Biochemist: This site on a bacterial DinB family protein mixes greasy helical surface with charged and polar side chains. How does a 72-residue minibinder cover the one while accommodating the others?

The target is: MNRIMNEKWPWIEAAHGMRSQLLNILSDADLAFSPGGQTMTLGALCRQMGETEHAYIQSLKTLKQEWSYHHPEADVASHVAQLKAWFQTLDDEMQATITTFWDEDGNKTIDRGGPVTVEFQLDVYLQAVLIFLGKATIYLRAMNKQLPPFFEEYIG

The starting binder is: RSFLDELADLYAPYPDIEFRAAAHAQVRFLRRMLRDADGEPDPELRRRKYEAVGELFAVVDDYVRRTVARSR

Predicted structure:
Amino acid sequence: MNRIMNEKWPWIEAAHGMRSQLLNILSDADLAFSPGGQTMTLGALCRQMGETEHAYIQSLKTLKQEWSYHHPEADVASHVAQLKAWFQTLDDEMQATITTFWDEDGNKTIDRGGPVTVEFQLDVYLQAVLIFLGKATIYLRAMNKQLPPFFEEYIG
Amino acid sequence: RSFLDELADLYAPYPDIEFRAAAHAQVRFLRRMLRDADGEPDPELRRRKYEAVGELFAVVDDYVRRTVARSR
């Protein structure tokens, strides 16, 4: 098992697991919730997270960060089952991509408006997932929903 | 005064409730990573784990600064 899989993936997998626990407690109706103002719906937030993960997966494959991808189904943000299936596909693809790495691949560079290493790119991706999880707690509390398992310990 | 308290102070000037919740999640997760490093018996791997936490702190700081700049 390569060094990236040993040192980076376990924390990313933990964050993906907490995202799965979040989706496990949601209904399709919950996805329409917005806390008000210019804040997007919870479903739109989930869609944004999936499009972000897609961009990071492609950057690991192509060594270039691009933001042009959008999910082809307009209503994915309204269906928990579709979001779950999409995230499972993305998570499997990211794991498969990192599994193919040699130890030296962590030092390759990705062009995201300037060069960053693959290791740094994965650190940034983990922060993007944690930002999503933190924002989601605001939605859950506004909806008076109990936080999923481990959120109080790891996320808040 | 803990490392987590320092991160919380760094984000205090950003009153957006979403930013504060995101920063809080990042800080709590870093605390769990620090506990993992503290329990690592191999001195070389333990040192690498502490370095990884420091690198992630730099990432969090950079993200917050870029997000504030875009909201101007």

Structural biologist: Every structure and outcome here is computed, not measured. Each binder mutant is compared with the parent sequence, meaning the best design so far.

Biochemist: Is Ala22 to Ile a gain or a loss for binding?

Structural biologist: A predicted loss. Ala22, in the binder's second helix, rests against target Ile131, and the mutant has no reliable bound arrangement. A branched side chain may need more room than there is.

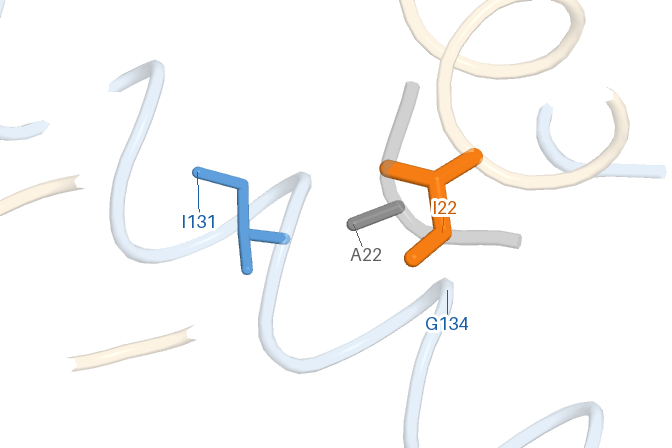
Ala22 to Ile near target Ile131 and Gly134, with the old side chain gray, the new one orange and target residues blue. Dashes in these pictures mark polar contacts in a single prediction; some don't hold up in repeat predictions, and the text doesn't count them.

Biochemist: Rank Arg48 to Gln against the parent sequence. Which binds more strongly?

Structural biologist: The parent, by prediction. Arg48, in the third helix, forms a salt bridge with target Glu7, though it lies near target Arg3. The mutant's placement is uncertain, suggesting that the bridge outweighs the repulsion.

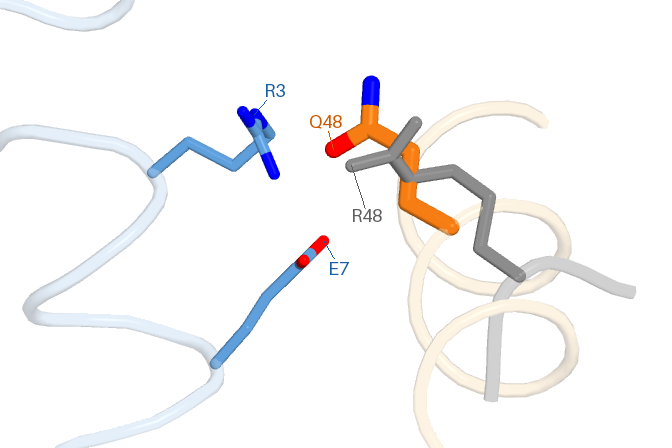
Arg48 to Gln beside target Arg3 and Glu7.

Biochemist: Does His24 to Phe leave affinity intact?

Structural biologist: No, predicted affinity drops. His24, in the second helix, only grazes target Ile155 and Gly156. The mutant finds no clear fit, which such light contacts hardly explain.

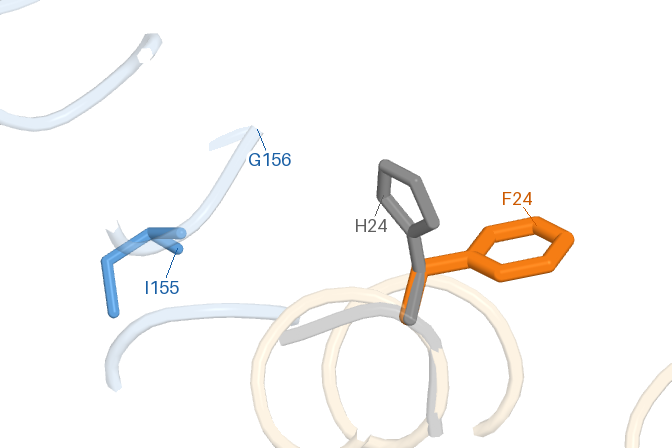
His24 to Phe, overlaid on the parent's pose, near target Ile155 and Gly156.

Biochemist: Rate Leu45 to Tyr with Arg48 to Glu: positive, negative or null?

Structural biologist: Most likely negative, as modelled. In the third helix, Leu45 brushes target Glu7 while Arg48 pairs with it. Facing one acid with another could explain the uncertain docking, but the tyrosine may contribute.

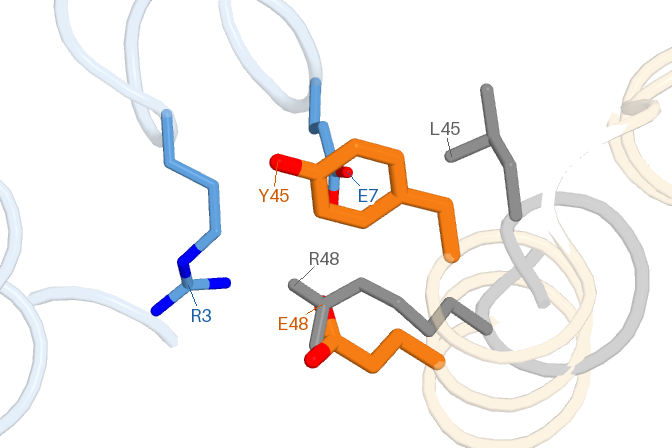
Leu45 to Tyr and Arg48 to Glu near target Arg3 and Glu7.

Biochemist: Is Tyr63 to Glu a gain or a loss?

Structural biologist: Seemingly a loss, in the predictions. Tyr63 lies against target Ile131 from the third helix. The mutant has no settled position, and a carboxylate is probably a poor partner for that hydrocarbon.

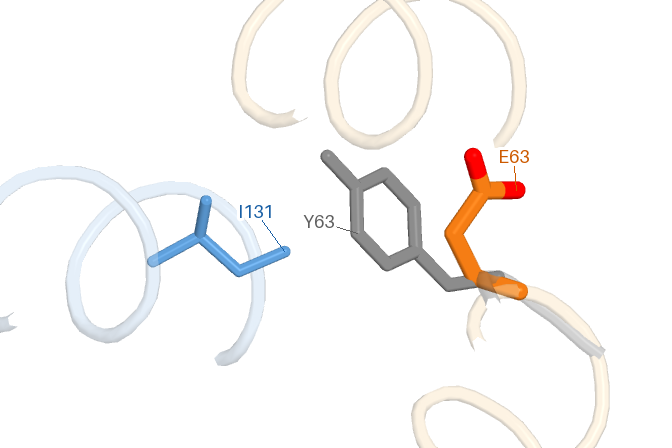
Tyr63 to Glu, overlaid on the parent's pose, beside target Ile131.

Biochemist: Which binds more strongly, Glu18 to Asp or the parent sequence?

Structural biologist: The parent is expected to. Glu18, in the second helix, leans on target Lys135. Aspartate keeps the charge but is a methylene shorter, so reach may matter, although its own contacts are unresolved.

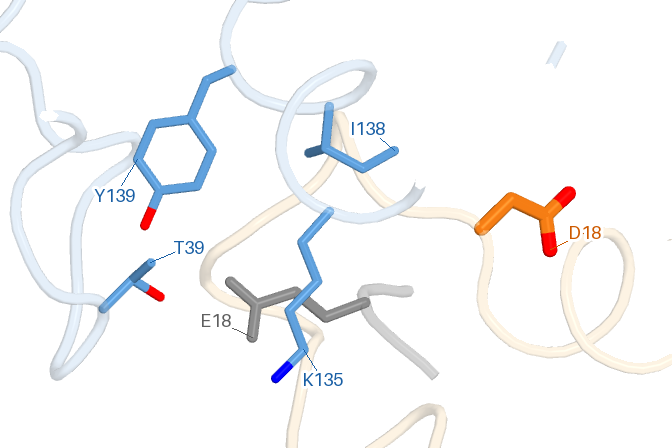
Glu18 to Asp, overlaid on the parent's pose, near target Lys135, Ile138 and Tyr139.

Biochemist: Does Arg28 to Gly with Phe29 to Ile preserve affinity?

Structural biologist: No, computed affinity falls. From the second helix, Arg28 hydrogen-bonds to the backbone of target Glu152 and Glu153, while Phe29 nestles among target Trp11, Met18, Leu126, Leu130 and Tyr154. The mutant cannot be placed reliably. Lost hydrogen bonds, lost aromatic packing or glycine's flexibility could each be responsible.

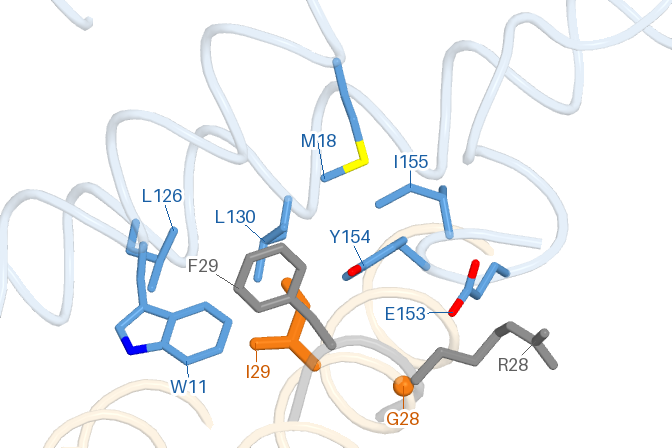
Arg28 to Gly and Phe29 to Ile, overlaid on the parent's pose, near target Trp11, Met18, Leu130, Glu153 and Tyr154.

Biochemist: How do you rate Ala21 to Tyr with Tyr63 to Ile?

Structural biologist: Negative for predicted affinity. Ala21, in the second helix, meets target Ile138, and Tyr63 meets target Ile131. No dependable complex emerges. Crowding at one position and lost packing at the other are both plausible.

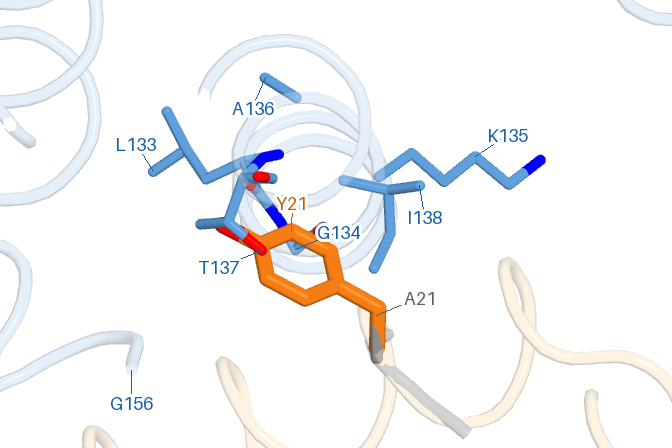
Ala21 to Tyr, overlaid on the parent's pose, near target Gly134, Thr137 and Ile138.

Biochemist: Is Ala25 to Leu a gain or a loss?

Structural biologist: A computed loss. Ala25, in the second helix, touches target Ile155. With leucine the docking becomes doubtful, perhaps because it projects too far.

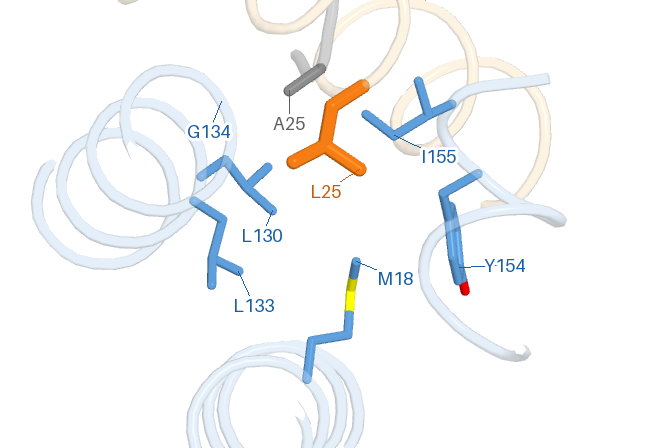
Ala25 to Leu among target Leu130, Gly134, Tyr154 and Ile155.

Biochemist: Rank Met33 to Leu with Asp36 to Tyr against the parent sequence.

Structural biologist: The parent is predicted to bind more strongly. Both original residues lie against target Trp11 from the second helix. The mutant's contacts are unclear, and either new shape might disturb the fit around that indole ring.

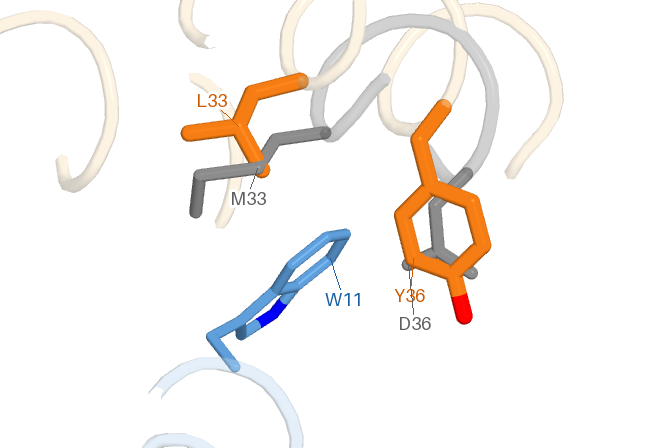
Met33 to Leu and Asp36 to Tyr around target Trp11.

Biochemist: Does Val60 to Leu leave affinity intact?

Structural biologist: No, modelled affinity drops. Val60, in the third helix, scarcely reaches target Gln127. That slight contact offers little explanation for the mutant's lack of a convincing fit.

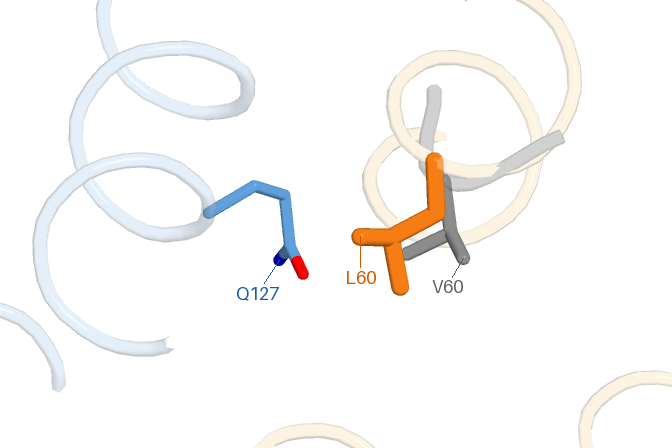
Val60 to Leu, overlaid on the parent's pose, beside target Gln127.

Biochemist: Rate Ala25 to Val with Arg28 to Gln.

Structural biologist: Positive, by prediction, and this becomes the parent sequence. Val25 keeps the contact with target Ile155 and adds target Leu130. Gln28 gives up arginine's backbone hydrogen bonds and rests against target Tyr154 and Ile155. Fuller nonpolar packing may repay that loss, though neither mutation can be credited alone.

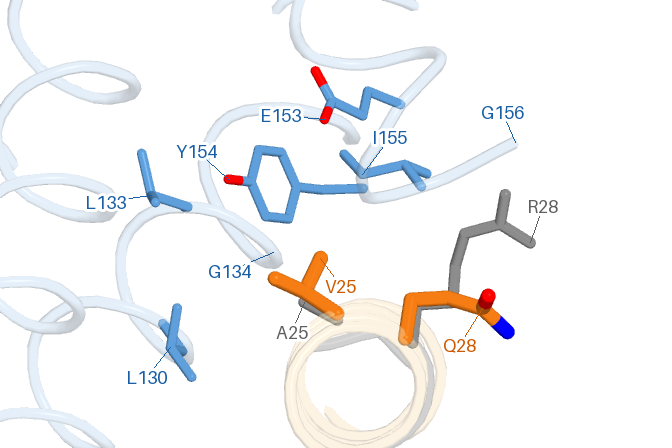
Ala25 to Val and Arg28 to Gln near target Leu130, Glu153, Tyr154 and Ile155.

Biochemist: Is Ile17 to Glu a gain or a loss?

Structural biologist: A large predicted loss. Ile17, in the second helix, makes a hydrophobic contact with target Ile138. The mutant has no trustworthy placement, plausibly because glutamate would shed water there for little return.

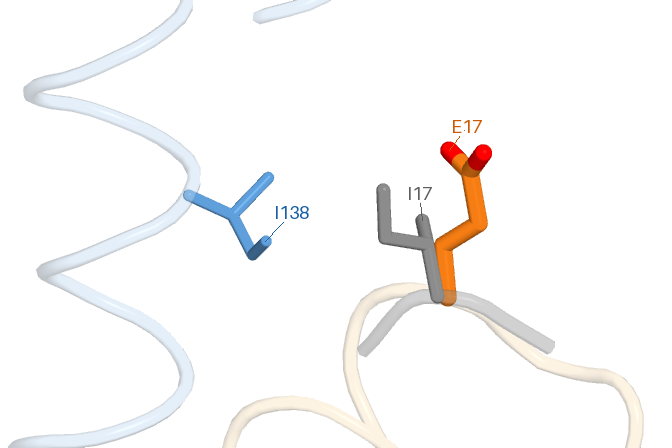
Ile17 to Glu beside target Ile138.

Biochemist: Which binds more strongly, Glu55 to Arg or the parent sequence?

Structural biologist: The mutant appears far stronger in the predictions and becomes the parent. Glu55, in the third helix, sits close to the target acids Glu119 and Asp123. Arginine instead forms a salt bridge with that Glu119. Turning repulsion into attraction apparently outweighs having target Lys8 nearby.

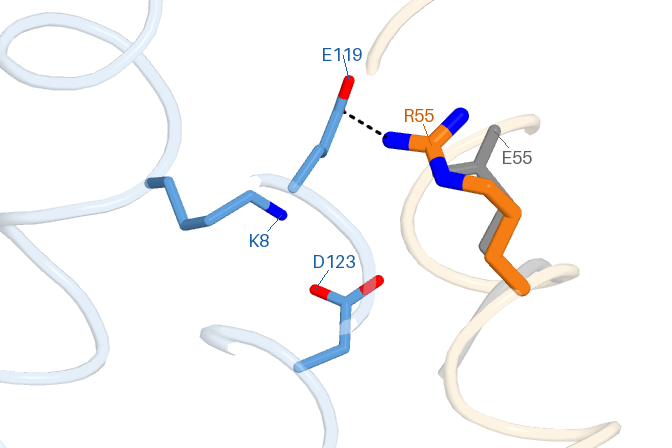
Glu55 to Arg among target Lys8, Glu119 and Asp123.

Biochemist: Does Val25 to Ala with Gln28 to Arg, restoring the original pair, preserve affinity?

Structural biologist: No, predicted affinity drops sharply. In this parent, Val25 fits against target Leu130 and Gly134, and Gln28 against target Tyr154. Reverting leaves the complex ill defined, so the pair seems to matter even with binder Arg55 present.

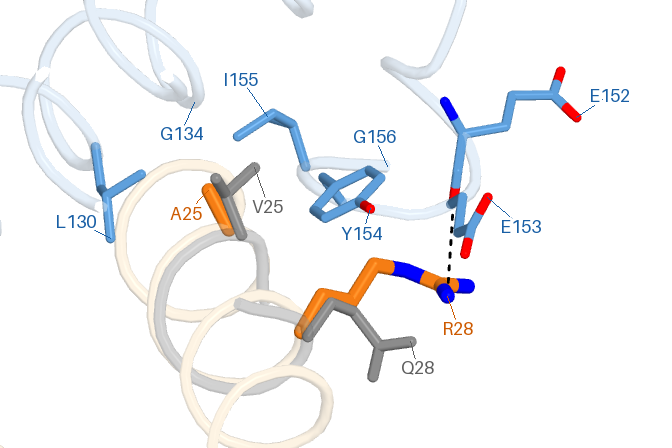
Val25 to Ala and Gln28 to Arg near target Leu130, Gly134 and Tyr154.

Biochemist: Rate Val60 to Ile: positive, negative or null?

Structural biologist: Strongly negative, as computed. Both side chains contact target Gln127, and binder Phe29 even gains a contact with target Ala14. The contacts do not explain this result.

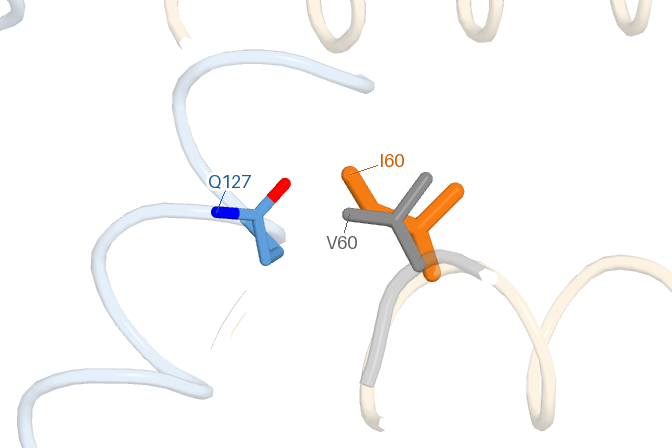
Val60 to Ile beside target Gln127.

Biochemist: Is Gln28 to Phe a gain or a loss?

Structural biologist: A large loss is predicted. Gln28 lies along target Tyr154, whereas the mutant has no definite binding position. A rigid ring may fit poorly where a flexible polar chain can adjust.

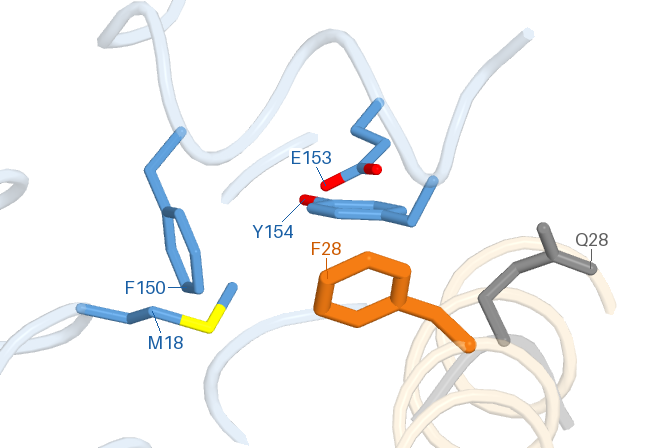
Gln28 to Phe near target Met18, Phe150, Glu153 and Tyr154.

Biochemist: Rank Ala22 to Leu with His24 to Val against the parent sequence.

Structural biologist: The parent is expected to bind far more strongly. Ala22 contacts target Ile131, and His24 now rests on target Ile155. The mutant's arrangement is uncertain. Crowding at binder position 22 would agree with the isoleucine result, but losing the histidine may also matter.

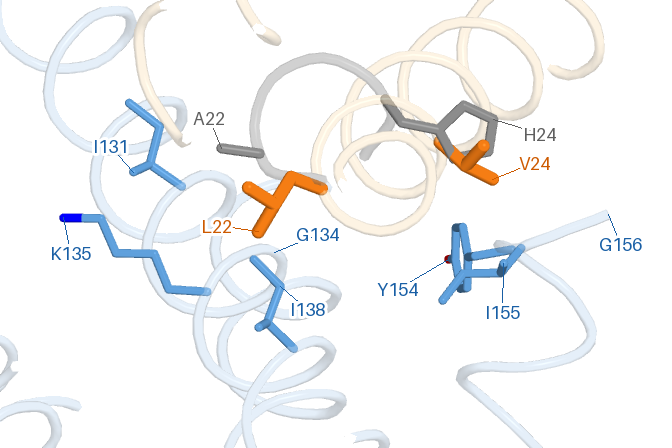
Ala22 to Leu and His24 to Val near target Ile131, Gly134, Ile155 and Gly156.

Biochemist: Does Ala52 to Val leave affinity unchanged?

Structural biologist: No, predicted affinity actually increases, and the mutation is kept. Ala52, in the third helix, has no consistent target contact, and valine only skims target Glu7. That is too little to explain the gain.

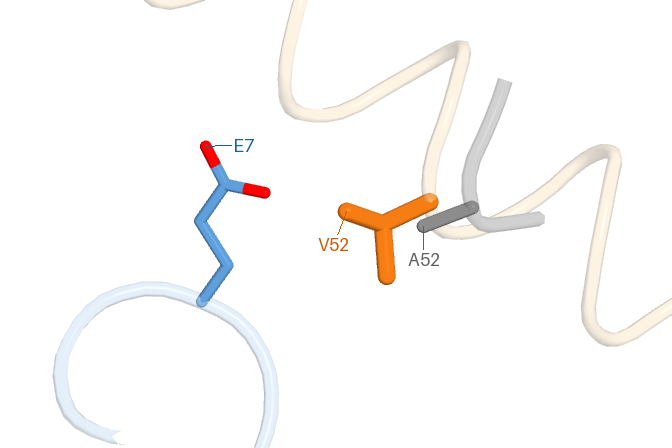
Ala52 to Val near target Glu7.

Biochemist: Which design comes out best overall?

Structural biologist: The one combining Ala25 to Val, Arg28 to Gln, Ala52 to Val and Glu55 to Arg. It is predicted to bind far better than the start, with a confidently modelled interface.

Its sequence is: RSFLDELADLYAPYPDIEFRAAAHVQVQFLRRMLRDADGEPDPELRRRKYEVVGRLFAVVDDYVRRTVARSR

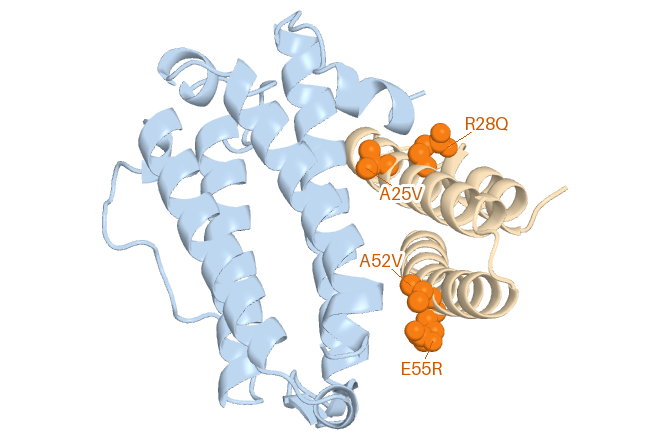
The whole final complex, with the target pale blue, the binder pale orange and side chains that differ from the start as orange spheres.

Biochemist: What does this target want from a binder?

Structural biologist: The predictions favor a closely fitted nonpolar face on the second helix. Binder Ile17 and Ala21 cover target Ile138, a small Ala22 meets target Ile131, and Val25 fits against target Leu130 and Gly134, with a flexible Gln28 on target Tyr154. Binder Phe29 occupies the hydrophobic patch around target Trp11, Met18 and Leu126, and Met33 adds packing on that tryptophan, though neither is tested alone. Binder His24 hydrogen-bonds to the backbone of target Gly156, and binder Gln26 to target Gln127.

On the third helix, they favor positive charges at 48 and 55, facing target Glu7 and Glu119, with valines at 52 and 60 and Tyr63 against target Ile131. They disfavor acids facing those target acids or replacing binder Ile17 or Tyr63, and they disfavor shortening binder Glu18. Extra bulk needs care: the predictions argue against large side chains at binder position 22, leucine at 25, phenylalanine at 24 or 28, and leucine or isoleucine at 60.